Substitutions in a minibinder against ubiquinone biosynthesis O-methyltransferase

The starting design is a 77-residue minibinder that lays two helices against ubiquinone biosynthesis O-methyltransferase from Alphaproteobacteria, or possibly one domain of it. All structures and binding effects here are computed, not measured.

Target sequence: MGSIGASVRRAFGPYERHVSELYRRVFIDLESLADCIQDWADPTAICEIGCGEGALAERLCRDFPDASYLGIDIIPQLGRMYDGERAEFRQIAAQDLAEERSGQFDLVVINDVMHHVPVAIRADILQAAKKLLMPGSVLVFKDWLRRSTPIHAACYVADVYIGGDKNVAYMAMEEQRELIASVFGSEAVAAEQSIRPWSQNHAFKVVR

Starting design: GKKEYLKKLFEEMEDIQQKILIELMKIMIELVKKKRNEGDEEEAKKTFEEYTEVIFKLAEVFTKINDLFEKIIKKAD

Helix 1 supplies most of the interface. At its polar end, binder Glu14 and Asp15 form salt bridges with target Arg147, and binder Gln18 hydrogen-bonds to target Gln200. Further along, binder Leu21, Ile22 and Met25 cover a hydrophobic patch that includes target Tyr23, Val26, Phe27 and Trp198. Helix 2 runs past target Tyr15, His18 and Leu22 to a salt bridge between binder Asp67 and target Arg196. Each candidate makes substitutions in the working design, the best binder so far.

If p.Glu14Val + p.Met28Tyr + p.Arg36Leu + p.Lys45Tyr is made, binding is predicted to be poorer. The candidate cannot be placed reliably on the target, so its contacts are unknown. Valine cannot reproduce the salt bridge from binder Glu14 to target Arg147 or its side-chain hydrogen bonding to target Ser199, a plausible cost. The starting design stays.

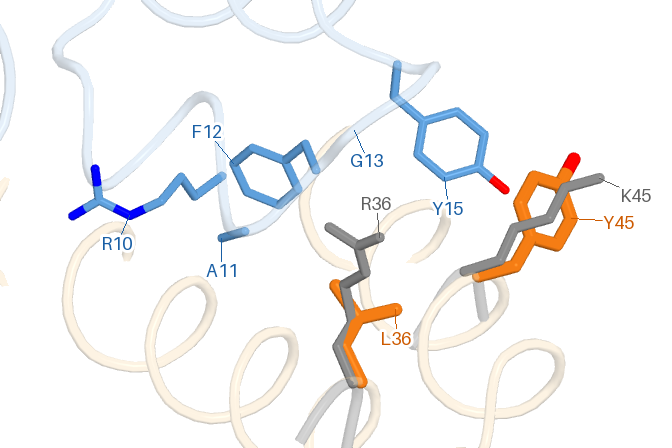
Substitutions p.Lys45Tyr + p.Arg36Leu are laid onto the earlier pose, with old side chains gray, new ones orange, and target residues, including Ala11, Phe12 and Tyr15, blue. Here and below, any dashes link polar atoms that lie close in one sampled model; the text follows the consensus of the predictions, so the two can differ.

What p.Lys26Trp + p.Ile55Met produces is weaker predicted binding. Binder Lys26 has no steady partner beforehand, while Ile55 rests on target Leu22. Flexible methionine may fit there less well than branched isoleucine, but no dependable pose emerges to support this. Neither substitution is kept.

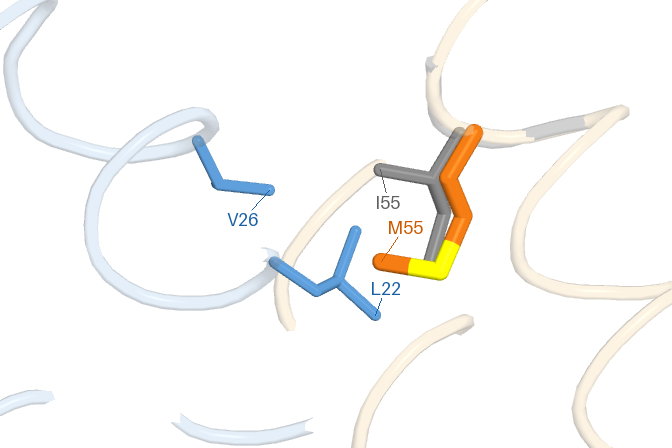
Substitution p.Ile55Met is shown beside target Leu22 and Val26.

The candidate p.Phe56Leu + p.Thr63His is classed as affinity-enhancing in the prediction. Binder Leu56 keeps phenylalanine's contacts with target Leu22 and Arg25, so a ring seems unnecessary there. Binder Thr63 only grazes target Arg196 and Pro197, whereas the larger histidine settles against the proline, which may explain the gain. Both substitutions enter the working design.

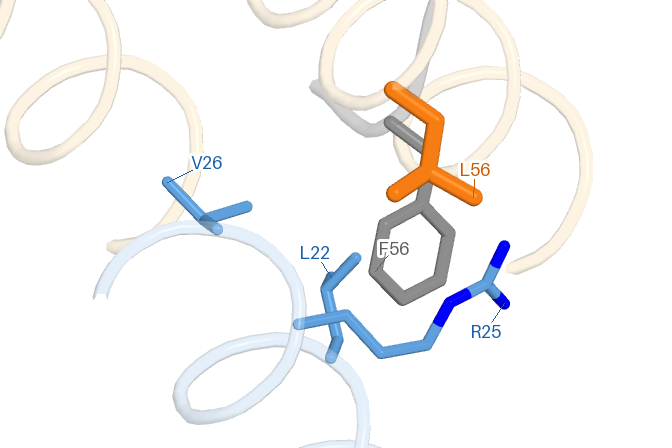
Substitution p.Phe56Leu is shown with target Leu22, Arg25 and Val26.

For p.Glu11Trp + p.Met25Tyr + p.Phe48Ile + p.Thr52Val, predicted affinity is sharply down. Binder Trp11 still touches target Arg147 but loses the backbone hydrogen bond to it. Binder residue 25 shifts from target Tyr23 and Val26 to Val19 and Leu22, and residue 48 gives up target His18 and Val19 while gaining Phe12. Binder Val52 stays on target Leu22. The damage may be shared among these changes, and all are discarded.

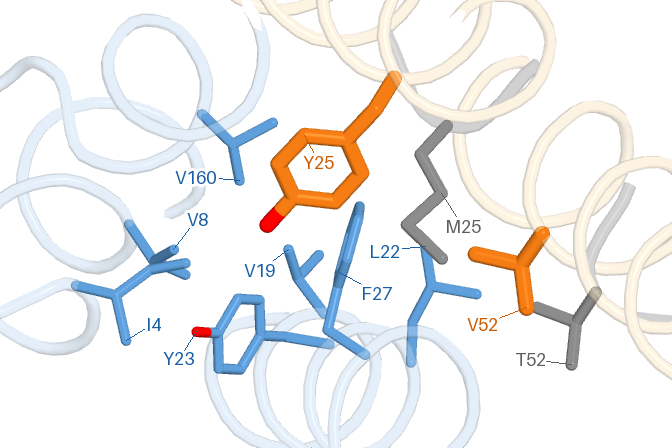
Substitutions p.Met25Tyr + p.Thr52Val are shown among target Val19, Leu22, Tyr23 and Phe27.

Introduced into the working design, p.Ile16Thr + p.Ile29Lys is a neutral change for predicted binding. The smaller threonine only brushes target Ile151. Binder residue 29 moves from target Phe12 to Val19, and binder Val32 also leaves that phenylalanine. These hydrophobic contacts appear negotiable, and the working design is unchanged.

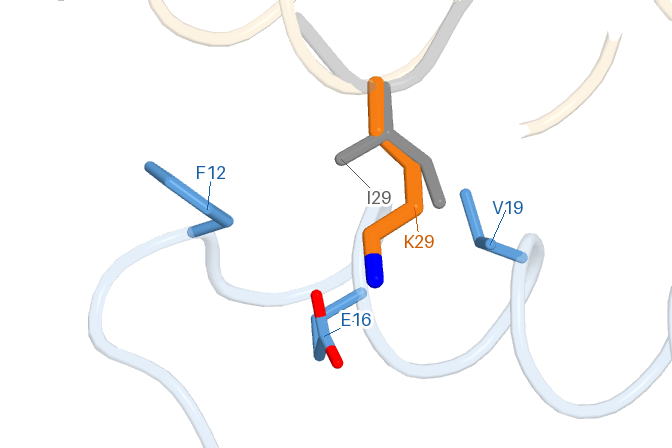
Substitution p.Ile29Lys is shown near target Phe12, Glu16 and Val19.

If p.Glu14Gln + p.Met25Ile is made, binding is expected to be poorer. Binder Gln14 preserves the hydrogen bonds to target Ser199 but, being uncharged, loses the salt bridge to target Arg147. Binder Ile25 only skims target Tyr23 and Phe27, whereas methionine lies against target Tyr23 and Val26. New hydrogen bonds from binder His63 and Asn66 to the target backbone apparently do not compensate. The pair is dropped.

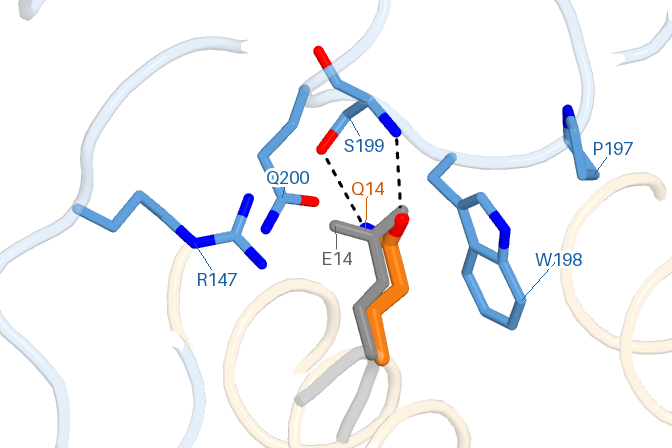
Substitution p.Glu14Gln is shown with target Arg147, Trp198 and Ser199.

What p.Glu11Met + p.Ala44Leu produces is essentially unaltered predicted binding. Methionine keeps both the packing and the backbone hydrogen bond with target Arg147, suggesting that binder position 11 need not be charged. Binder Ala44 grazes target Tyr15, and leucine there finds no steady partner. Neither is carried forward.

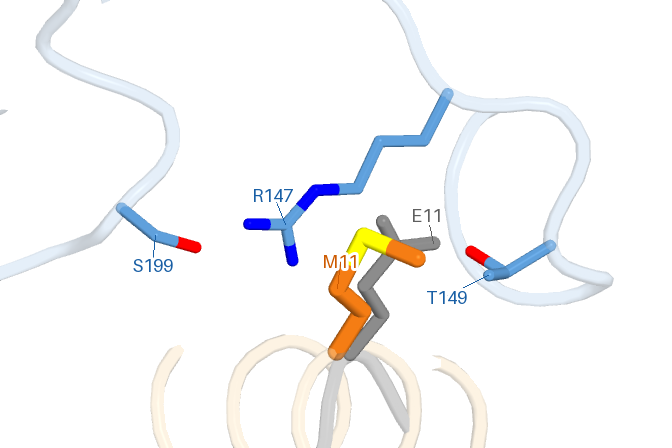
Substitution p.Glu11Met is shown beside target Arg147, Thr149 and Ser199.

The candidate p.Gln18Lys + p.Met25Ile + p.Ile55Phe + p.His63Ile is computed to be strongly affinity-reducing. All four positions touch the target beforehand, and no trustworthy pose remains afterwards. Binder Gln18 normally sits against target Trp144 and Trp198 while bonding to target Gln200. A lysine charge may be unwelcome there, though its effect cannot be separated from the others. The set is rejected.

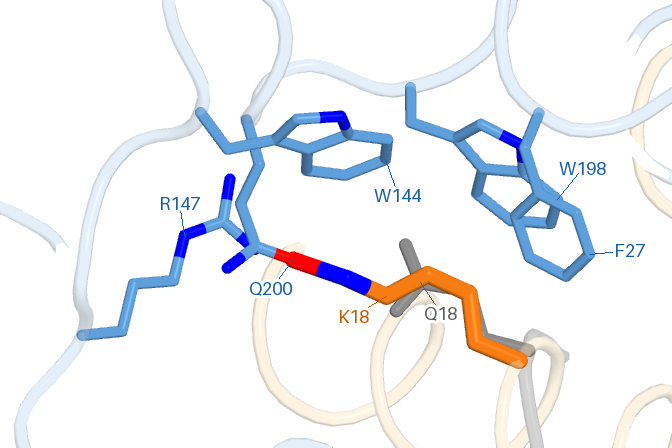
Substitution p.Gln18Lys is shown among target Trp144, Arg147, Trp198 and Gln200.

For p.Glu12Ile + p.Phe48Leu, predicted affinity is up. Binder residue 12 has no steady target contact in either form. Binder Leu48 retains target Tyr15 and His18 while releasing Val19, and binder Thr52 now touches and hydrogen-bonds to target His18. The smaller leucine may let helix 2 seat better, although neither substitution is tested alone. Both join the working design.

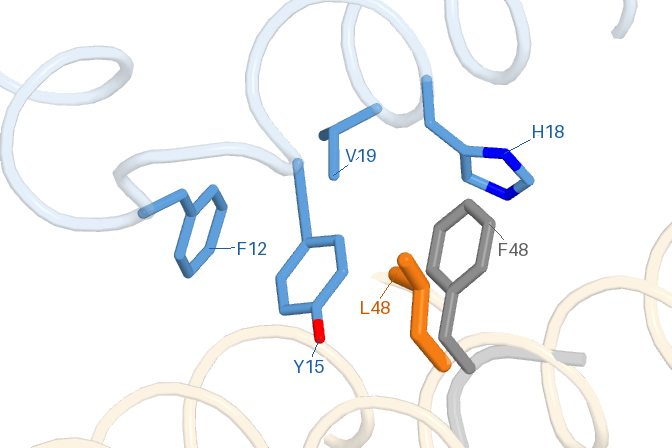
Substitution p.Phe48Leu is shown with target Phe12, Tyr15, His18 and Val19.

Introduced together, p.Glu14Leu + p.Asp67Glu is a setback for modelled binding. Binder Leu14 still touches target Trp198 but loses the polar links to target Arg147 and Ser199. Binder Glu67 keeps its charge yet loses the salt bridge to target Arg196, so side-chain length may matter there. Binder His63 also leaves target Pro197. The working design stands.

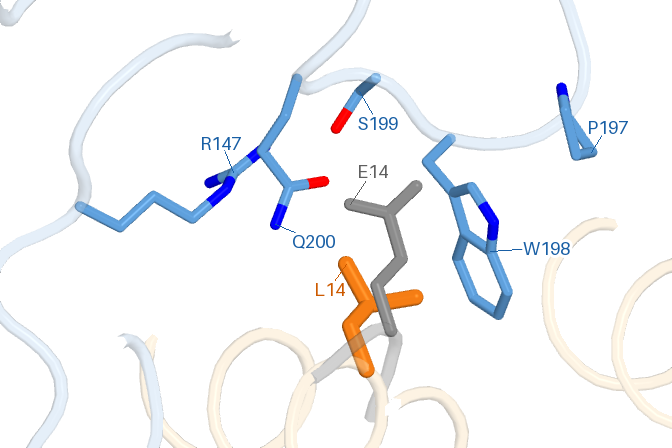
Substitution p.Glu14Leu is shown near target Arg147, Trp198 and Ser199.

If p.Ile16Thr + p.Ile22Gln is made, binding is predicted to be comparable. Binder residue 16 only brushes target Ile151 either way. Binder Gln22 keeps target Phe27 but gives up Cys155 and Ala158, while binder Met25 gains contact with that phenylalanine, perhaps offsetting the loss. The pair is not adopted.

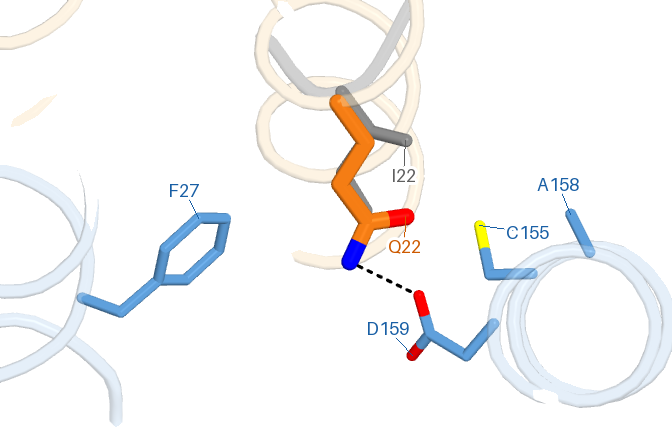
Substitution p.Ile22Gln is shown with target Phe27, Cys155 and Ala158.

What p.Lys19Ala + p.Met25Phe + p.Glu50Asp + p.Leu68Glu produces is tighter predicted binding. Binder Phe25 keeps methionine's contacts with target Tyr23 and Val26 and adds Leu22, as might suit a flat nonpolar ring on a hydrophobic patch. Binder Ala19 gives up most of lysine's contact with target Ile151 and Ala154, but binder Ile16 now rests on target Ile151 and binder Met28 reaches target Val19. Binder positions 50 and 68 have no steady partners. The phenylalanine is a plausible contributor, though not isolated, and all four substitutions enter the working design.

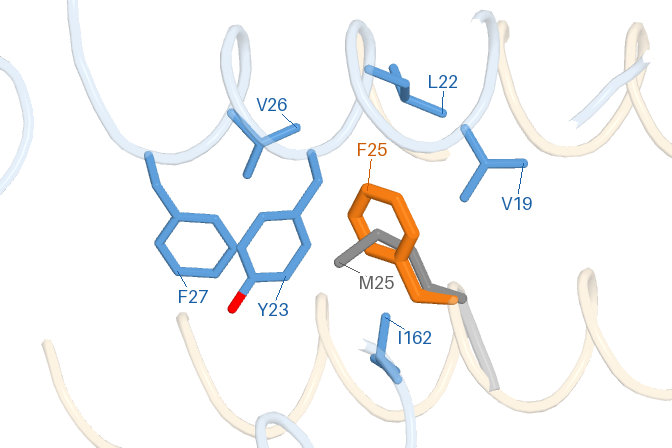
Substitution p.Met25Phe is shown among target Leu22, Tyr23, Val26 and Phe27.

The candidate p.Glu11Asp + p.Ala19Arg + p.Leu21Glu + p.Lys33Arg is predicted to be strongly affinity-reducing. Binder Asp11 adds a salt bridge to target Arg147, but binder Arg19 finds no steady partner and Arg33 loses lysine's close contact with target Ala11 and Phe12. Binder Glu21 takes leucine's place against target Val26 and Trp198, where shielding a carboxylate from water is probably costly. None is kept.

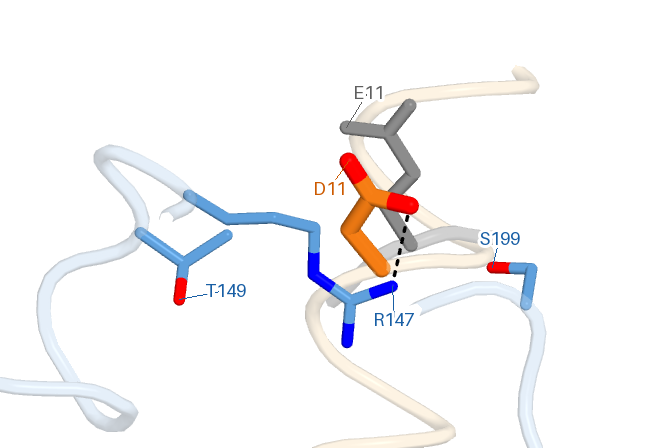
Substitution p.Glu11Asp is shown beside target Arg147, Thr149 and Ser199.

For p.Glu11Tyr + p.Gln17Tyr + p.Leu21Trp + p.Lys26Ile, computed affinity falls steeply. Binder Tyr11 loses the backbone hydrogen bond to target Arg147. Binder Tyr17 and Trp21 keep their predecessors' partners, including target Trp198, and binder Ile26 just reaches target Ala158. Binder Gln18 and Ile22 both lose target Phe27, suggesting that the added bulk displaces helix 1. The candidate is set aside.

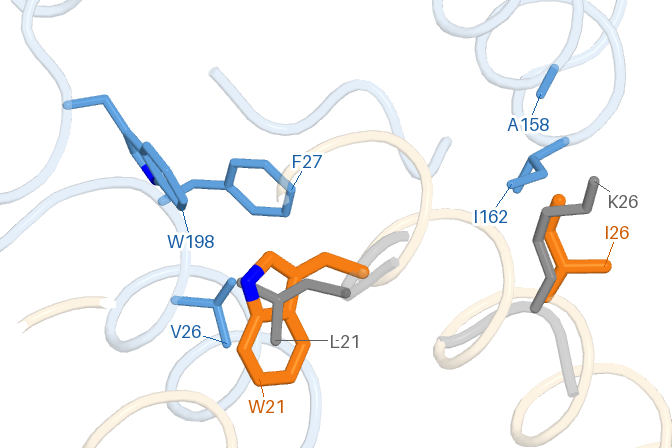
Substitutions p.Leu21Trp + p.Lys26Ile are shown with target Val26, Phe27, Ala158 and Trp198.

Introduced into the working design, p.Leu21Thr + p.Phe25Trp + p.Ile29Lys + p.Glu41Asp is a large setback for predicted binding. Binder Thr21 trades target Val26 and Trp198 for Phe27. Binder Trp25 spreads onto target Val19 and Phe27 but also loses Val26. Binder Lys29 leaves target Phe12 to bond with the backbone of target Tyr161, and Asp41 holds target Tyr15 through a backbone hydrogen bond. The new contacts seem a poor exchange for the original hydrophobic fit, and the set is dropped.

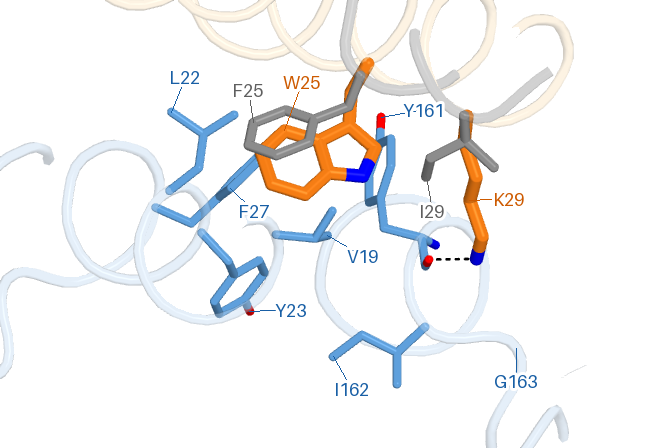
Substitutions p.Phe25Trp + p.Ile29Lys are shown near target Val19, Tyr23, Phe27 and Tyr161.

If p.Gln18Met + p.Phe25Met is made, binding is expected to be poorer. Binder Met18 keeps target Phe27, Trp144 and Trp198 as neighbours but loses the hydrogen bond to target Gln200. Binder Met25 touches target Ile162 in place of Val26, and binder Met28 leaves target Val19. Either substitution could account for the decline, and neither is retained.

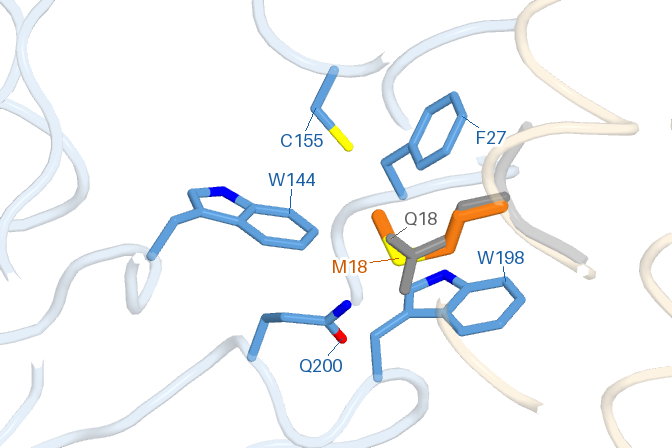
Substitution p.Gln18Met is shown among target Phe27, Trp144, Trp198 and Gln200.

What p.Glu11Gly + p.Leu48Phe produces is weaker modelled binding. Glycine, which also tends to destabilize helices, loses the backbone hydrogen bond and most contact with target Arg147. With binder Phe48 restored, the hydrogen bond from binder Thr52 to target His18 disappears, consistent with leucine making room for it. The working design is unchanged.

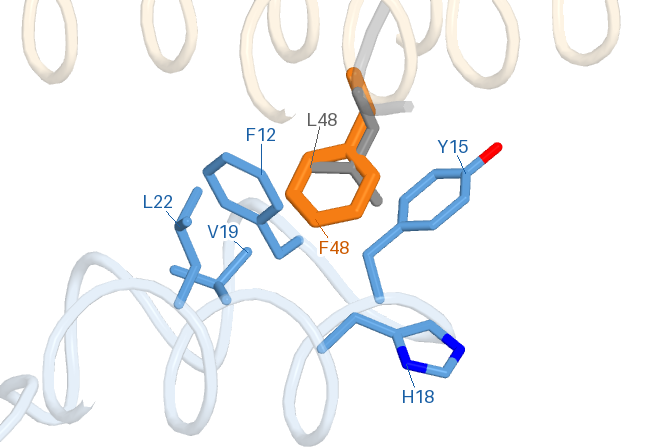
Substitution p.Leu48Phe is shown with target Phe12, Tyr15, His18 and Val19.

The candidate p.Arg36Ala + p.Glu41Asp is classed as affinity-neutral in the prediction. Alanine removes arginine's hydrogen bonds to the backbone of target Ala11 and Phe12, along with its contacts with target Pro14 and Tyr15. Binder Asp41 only grazes that tyrosine, to which glutamate hydrogen-bonds, and binder Asp15 loses its bond to target Gln200. The contacts do not explain why these losses cost so little. The pair is not carried forward.

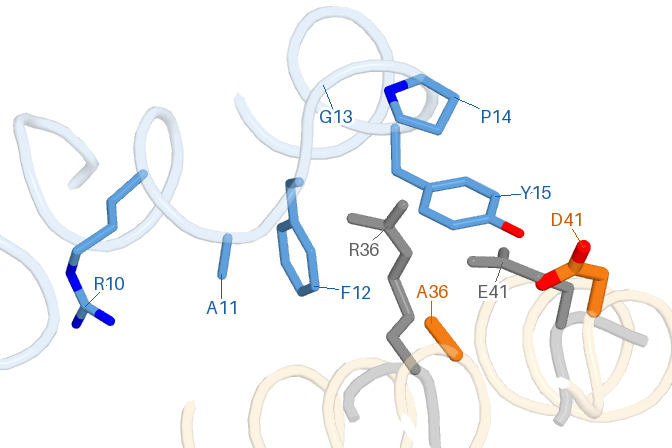
Substitutions p.Arg36Ala + p.Glu41Asp are shown beside target Ala11, Phe12, Pro14 and Tyr15.

The best design overall carries p.Glu12Ile + p.Lys19Ala + p.Met25Phe + p.Phe48Leu + p.Glu50Asp + p.Phe56Leu + p.Thr63His + p.Leu68Glu. It is predicted to bind far better than the starting design, with a confidently modelled interface.

Final design: GKKEYLKKLFEIMEDIQQAILIELFKIMIELVKKKRNEGDEEEAKKTLEDYTEVILKLAEVFHKINDEFEKIIKKAD

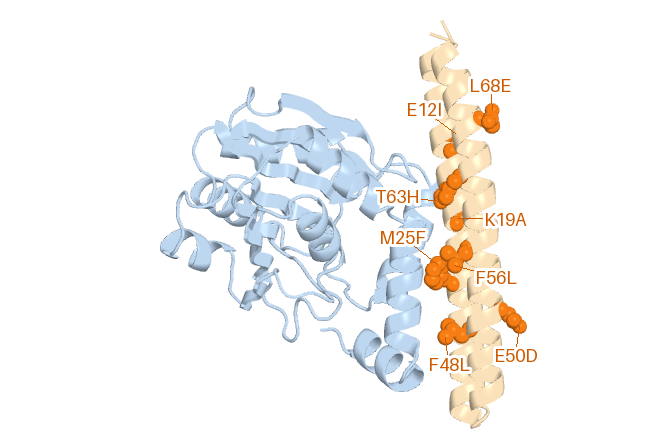
The whole final complex is shown with the target pale blue, the binder pale orange, and side chains that differ from the start as orange spheres.

Because every candidate combines substitutions, preferences at single positions remain inferences. At the polar end of helix 1, the predictions favor glutamate at binder position 14, pairing with target Arg147 and Ser199, and glutamine at 18, bonding to target Gln200 among aromatic neighbours. Binder Asp15 shares the arginine but is never varied. In the hydrophobic middle, they favor leucine at binder position 21 against target Val26 and Trp198, and phenylalanine at 25 across target Leu22, Tyr23 and Val26. On helix 2, they favor leucines at 48 and 56, Thr52 bonded to target His18, His63 against target Pro197, and Asp67 paired with target Arg196.

Binder positions 11, 16, 22, 29, 36, 41 and 44 tolerate at least one alternative with little predicted change. The predictions disfavor designs that remove the charge at 14 or the hydrogen bond at 18, put a charged, small polar or very bulky residue at 21, or draw residue 25 away from target Val26.